# Redesigning a minibinder against a nucleotidyltransferase domain

Our target was a polymerase beta nucleotidyltransferase domain-containing protein from the DPANN group.

Target sequence: MDNLLKLVWVLGKNIKTSLPIRQLARDAEVPYATAYRTIEKNKNVFKIIKKGNIKLCSLNLEDSITKNYLILAERQQSDFFLEKNPQLNILKKELPKEDYACVLFGSRAEEEQRKKSDIDLCIINRNGAKNVKFSKYELLFKVDINPIYLAKKEFKIMLKEKEQNLAKEIIKKHIILYGEEYFWNIIFKNGI

Starting binder: SEKAKRVISILLLARKRILRILERAHERGEMSESQYRRASYYVDAEVARAILFVLEEDEKARQ

Folding the sequences together gives this model.
């Protein structure tokens, strides 16, 4: 897996924050020296800020290329996850090709060993319509799917709130089944 | 506007109180973790919907 995309993915969990480079490297599972060189080589994507003796790294949100790297990092993580989760890969393949995002979160996104737990999905589209149905998949695989439909404006409101909520849980731990570009266009456009 | 801010504060307080009730029910074994998470997600979605309505009505009133 691409080391640049691993670093971007870790920072993408909270795009407005920064991490000490050593912590970022550990979280991305990239050797420290490699992480440091990758960051230094890609200042169009990363920013370094010194606070005392500690170097902090964040995403360069002023450069639009950063959004493209976030989308690519999301695809890499989704592909890696779905290789280990073939039933979900079948669900992904059946999703209609429209303007929305379908985001896996909750226990299935966090722990692979609970494959019999409910499938928590968030569908984010323009107006919150129930444009995707899952009953056929539920019957075929004998699983429960819990879809939550949100308009993109509703998702943005939740992201801006101070307290922990559904949208912040989704940002922190998720696998995008469809619409990586749609998802990051919502988040990046509003400077979150 | 000050009225919109007040309504949003009321909605956020209601959210906090409802989530506390759900948490207590879960702790007492009256709800499974799946039921608790699902109910909590719907509370967040409905509060966000209400806040969006308030903000849109406030914007219309300012035109």

Every structure and binding outcome here was computed, and none was measured.

## 1. L12H/D44Y

We began with the binder's L12, on helix 1, which lay against the target's E161, and its D44, on helix 2, which touched N165 and L166 and hydrogen-bonded to the L166 backbone.

Predicted binding for L12H/D44Y was far weaker than for the starting design, and the model could not place the binder reliably. Tyrosine may have been too bulky to replace aspartate's backbone bond, though either mutation could be responsible.

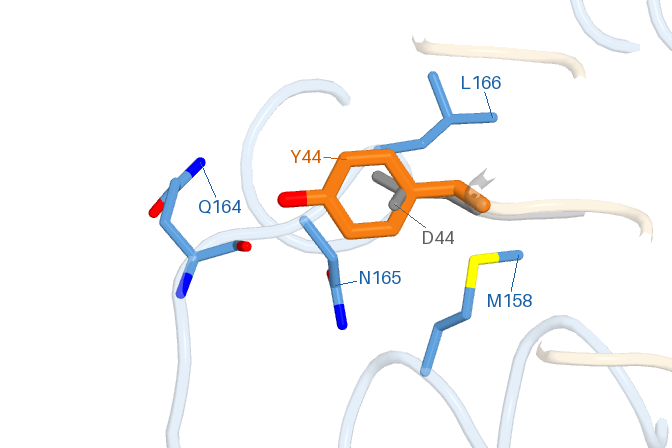
D44Y overlaid on the earlier pose near the target's N165 and L166, with the old side chain gray, the new one orange and target residues blue. These views use one predicted model apiece and draw its polar contacts as dashes; the discussion ignores those that don't recur across predictions.

## 2. Y41F

The binder's Y41, on helix 2, nestled against the target's F105, I148, L166 and E169, and hydrogen-bonded to E169.

On this prediction, Y41F would make binding much weaker. Phenylalanine kept the same neighbors but lost the hydrogen bond. Since only a hydroxyl was removed, this site appeared to want a polar group on its ring.

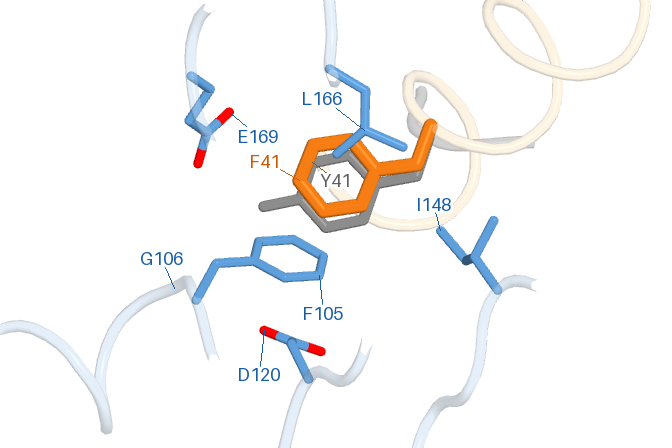
Y41F among the target's F105, I148, L166 and E169.

## 3. R37Y/I51A

On the binder's helix 2, R37 formed a salt bridge with the target's E169, while I51 rested on I157.

Once R37Y/I51A was made, the modelled interaction was severely undermined. No trustworthy pose emerged. Removing a positive charge and trimming a hydrophobic side chain could each have been costly.

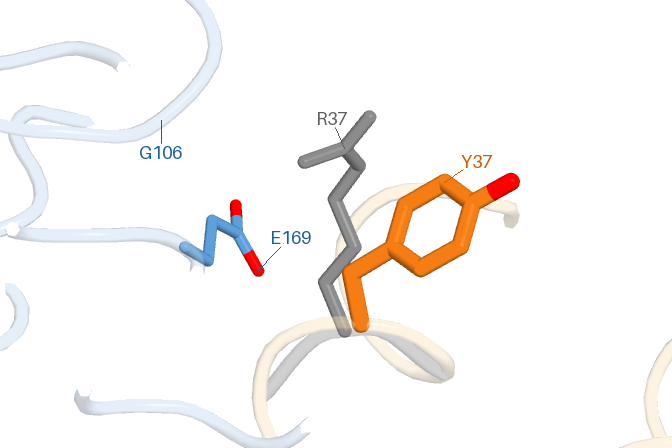
R37Y overlaid on the earlier pose near the target's G106 and E169.

## 4. K16R/L55E

The binder's K16, on helix 1, had no lasting contact with the target. L55, on helix 2, leaned on the target's I157.

The K16R/L55E variant's predicted grip was tighter than before. R16 formed a salt bridge with the target's E163, as did the neighboring R15, while E55 only grazed I157. The added charge pairing plausibly outweighed the lost packing, although neither mutation was tested alone. We carried both forward in the new best design so far.

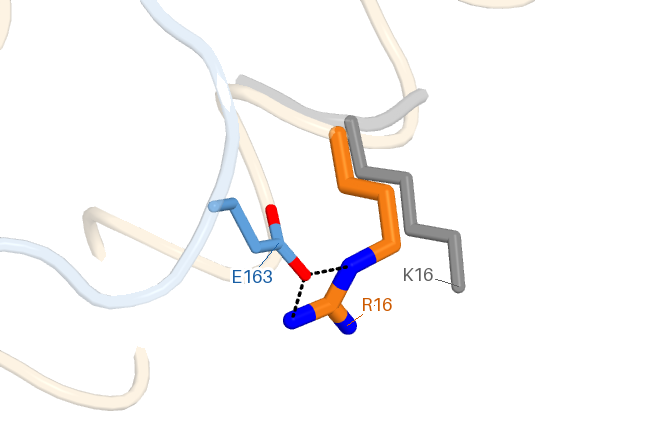
K16R beside the target's E163.

## 5. A45I/R49E

Back on helix 2, the binder's A45 just brushed the target's I148, L150 and M158, and R49 made a salt bridge with E154.

Following A45I/R49E, the binder was expected to bind far less tightly than the best design so far. I45 packed against I148, L150 and L166, and the binder's R37 gained a salt bridge with D120. But E49 put a negative charge beside E154. Repulsion was a likely cost, and crowding by isoleucine could not be excluded.

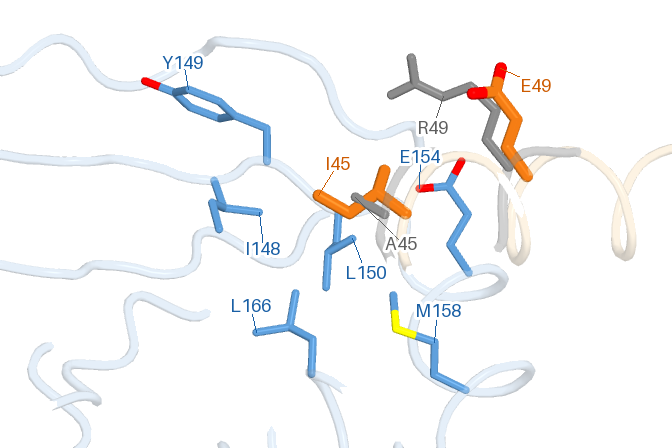
A45I/R49E near the target's I148, L150, E154 and L166.

## 6. L52V

The binder's L52, further along helix 2, lay across the target's K153 and I157.

Computed binding for L52V was about level with the best design so far. Valine kept K153 and traded I157 for E154, suggesting that this spot could accept a smaller side chain. We kept leucine.

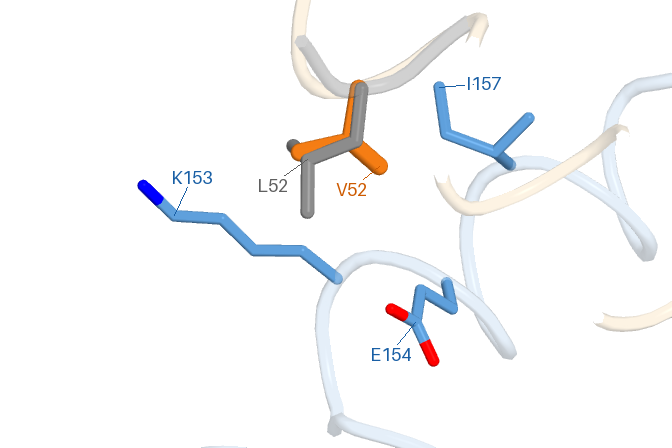
L52V beside the target's K153, E154 and I157.

## 7. Y41F/D44T

In the best design so far, Y41 sat against the target's F105, I148 and L166, and D44 still touched N165 and bonded to the L166 backbone.

The prediction was that Y41F/D44T would weaken binding greatly. The binder's position became uncertain. Y41F had already been damaging alone in the starting design, so this told us little about threonine.

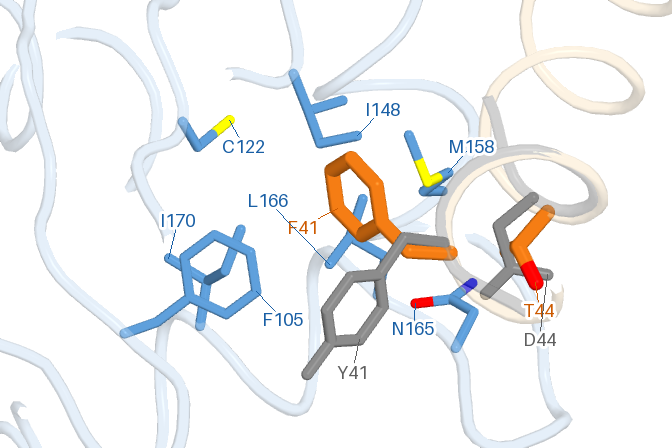
Y41F/D44T overlaid on the earlier pose near the target's F105, I148, N165 and L166.

## 8. L52I

We returned to the binder's L52 and its contacts with the target's K153 and I157.

With L52I in place, the predicted interaction was weakened. Isoleucine touched K153, E154 and I157, so the contacts did not explain the decline. Nor did branching near the backbone, a feature shared by the tolerated valine.

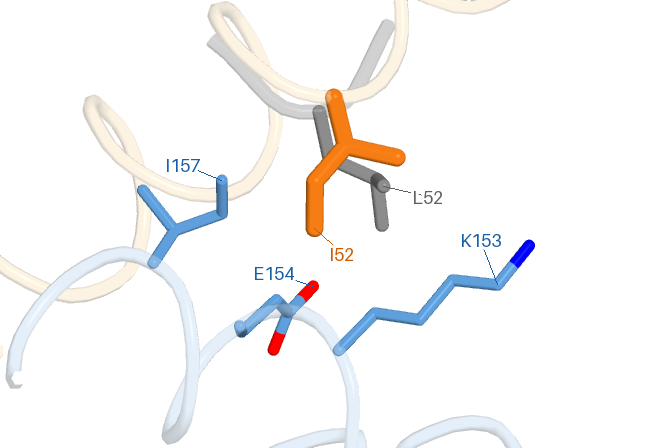
L52I beside the target's K153, E154 and I157.

## 9. R38F/Y41M

The binder's R38, on helix 2, lay along the target's N146 and hydrogen-bonded to it. One turn away, Y41 met F105, I148 and L166.

The modelled grip of R38F/Y41M was much looser than that of the best design so far, with no dependable pose. Both replacements were nonpolar, and methionine also gave up the ring, so lost polar interactions or poorer packing may have contributed.

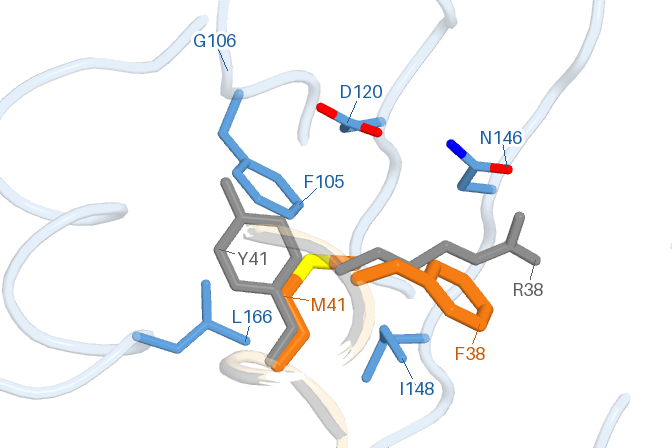
R38F/Y41M near the target's F105, D120, N146, I148 and L166.

## 10. A45N

Next came A45 by itself, the small binder residue in glancing contact with the target's I148, L150 and M158.

After A45N, the binder was predicted to bind far less tightly. The model found no convincing placement. Asparagine is larger and polar, and these hydrophobic neighbors probably offered little room and few hydrogen-bond partners.

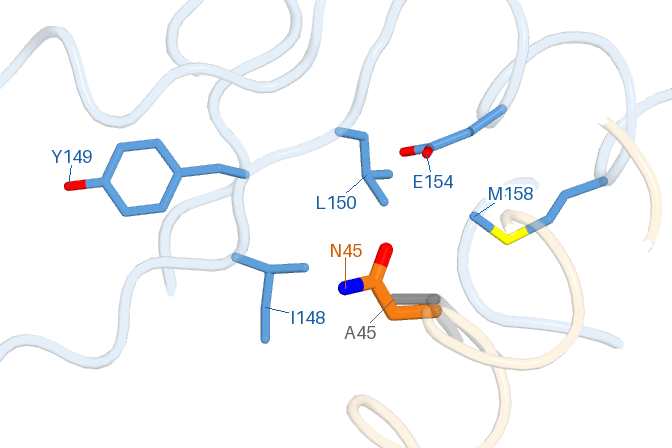
A45N overlaid on the earlier pose near the target's I148, L150 and M158.

## 11. L12E/R49K

This variant changed both binder helices: L12 rested on the target's E161, and R49 paired with E154.

Predicted binding for L12E/R49K fell far below that of the best design so far. K49 lay against E154 and preserved the salt bridge, whereas E12 brought a negative charge close to E161 and E163. That repulsion seemed the likelier cause, though the mutations were not separated.

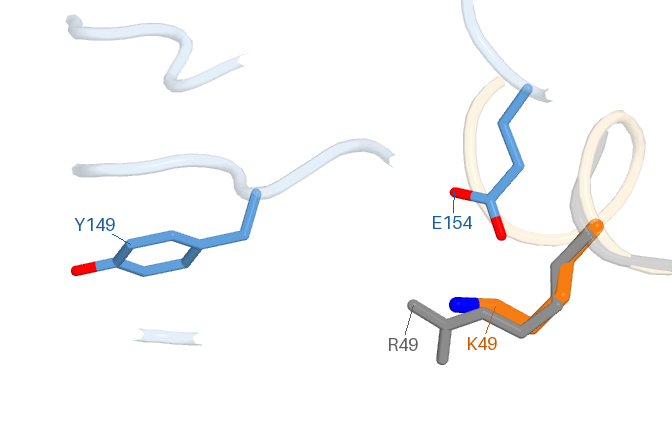
R49K beside the target's Y149 and E154.

## 12. R15A/R37H

The binder's R15 formed a salt bridge with the target's E163 and a hydrogen bond to the Q164 backbone. R37, in the best design so far, paired with E110.

By this calculation, R15A/R37H would make binding much weaker. Neither replacement held a persistent contact. Alanine is uncharged and histidine mostly so, and both are shorter than arginine, which probably left those glutamates out of reach.

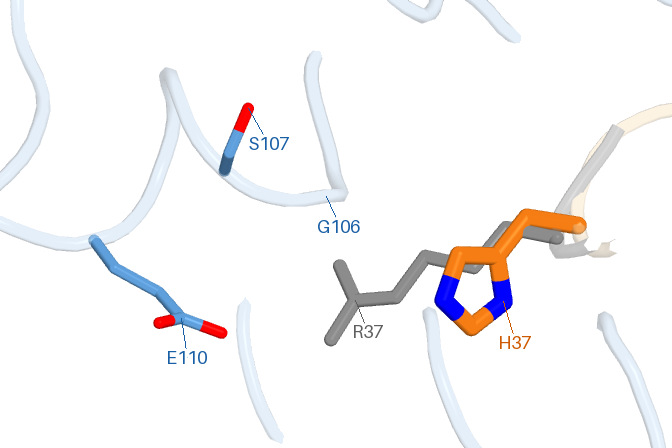
R37H near the target's G106, S107 and E110.

## 13. L12Q/A48S

Here the binder's L12 again lay against the target's E161, while A48, on helix 2, fitted against E154 and M158.

Once L12Q/A48S was introduced, the computed interaction was badly undermined. Yet Q12 hydrogen-bonded to E161, and S48 kept alanine's neighbors. The contacts offered no clear explanation, though stripping water from the new polar groups may have been costly.

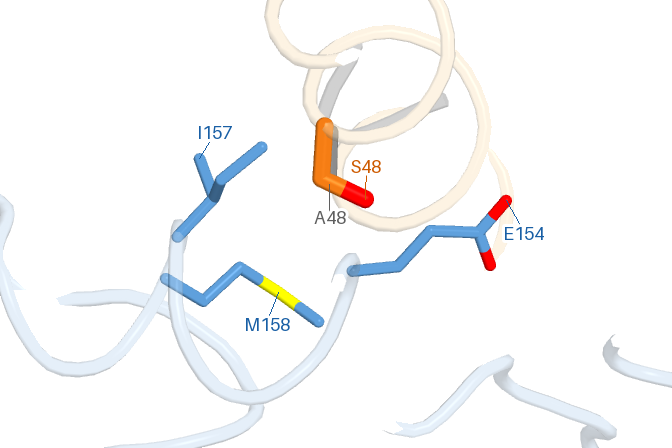
A48S beside the target's E154, I157 and M158.

## 14. Y41W

We came back to the binder's Y41, set against the target's F105, I148 and L166.

The Y41W variant's predicted hold was tighter than before. Tryptophan kept F105 and L166, gave up I148, reached G106, D120 and E169, and hydrogen-bonded to E169. The binder's R38 also gained salt bridges with D118 and D120.

Like tyrosine, and unlike phenylalanine, tryptophan can donate a hydrogen bond, and its broader ring probably filled the site better. Y41W joined K16R/L55E in the best design so far.

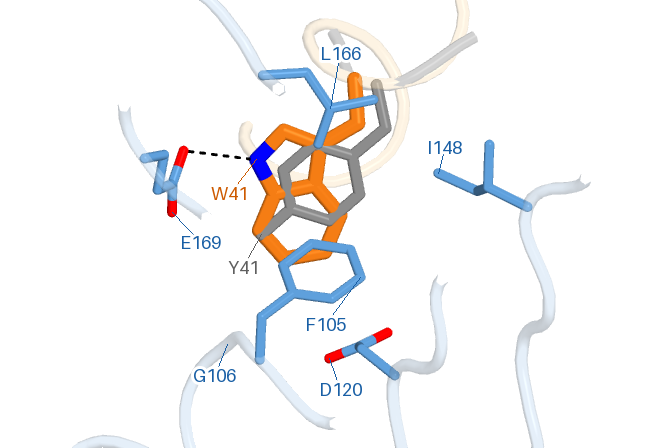
Y41W among the target's F105, G106, D120, L166 and E169.

## 15. R49H

The binder's R49 now lay against the target's E154, formed a salt bridge with it and hydrogen-bonded to the Y149 backbone.

Following R49H, the binder was expected to bind about as tightly as the best design so far. Histidine retained only a hydrogen bond to E154, suggesting that a polar partner could suffice without a full positive charge. We kept arginine.

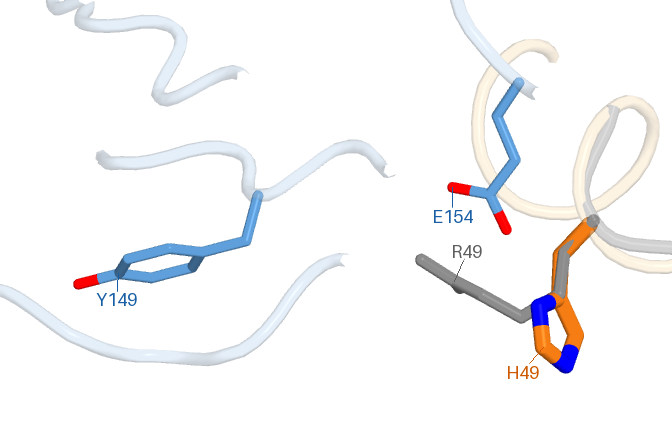
R49H beside the target's Y149 and E154.

## What this target wants

The best design overall was K16R/L55E/Y41W, with a confidently modelled interface and predicted binding far stronger than at the start.

Final binder: SEKAKRVISILLLARRRILRILERAHERGEMSESQYRRASWYVDAEVARAILFVEEEDEKARQ

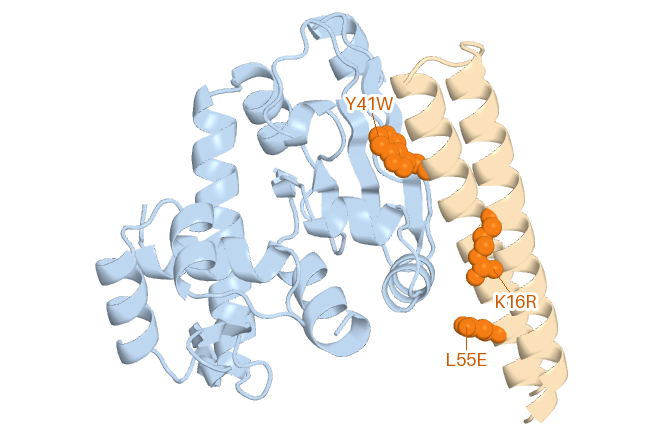
The final complex, with the target pale blue, the binder pale orange and the side chains changed from the start as orange spheres.

The predictions favored an aromatic hydrogen-bond donor at binder position 41, best of all tryptophan, facing the target's F105, L166 and E169. Around it they favored arginines that met acidic target residues: R15 and R16 at E163, R37 at E110 and E169, and R38 at D118 and D120. Much of that charge evidence came from paired mutations.

They also favored retaining the binder's L12, D44, A48 and I51, though none was changed alone, and a small alanine at 45. Position 49 accepted arginine or histidine opposite the target's E154, and position 52 accepted leucine or valine.

They argued against phenylalanine at 41, asparagine at 45, isoleucine at 52 and, less directly, glutamate at 12 or 49, where it faced the target's own negative charges.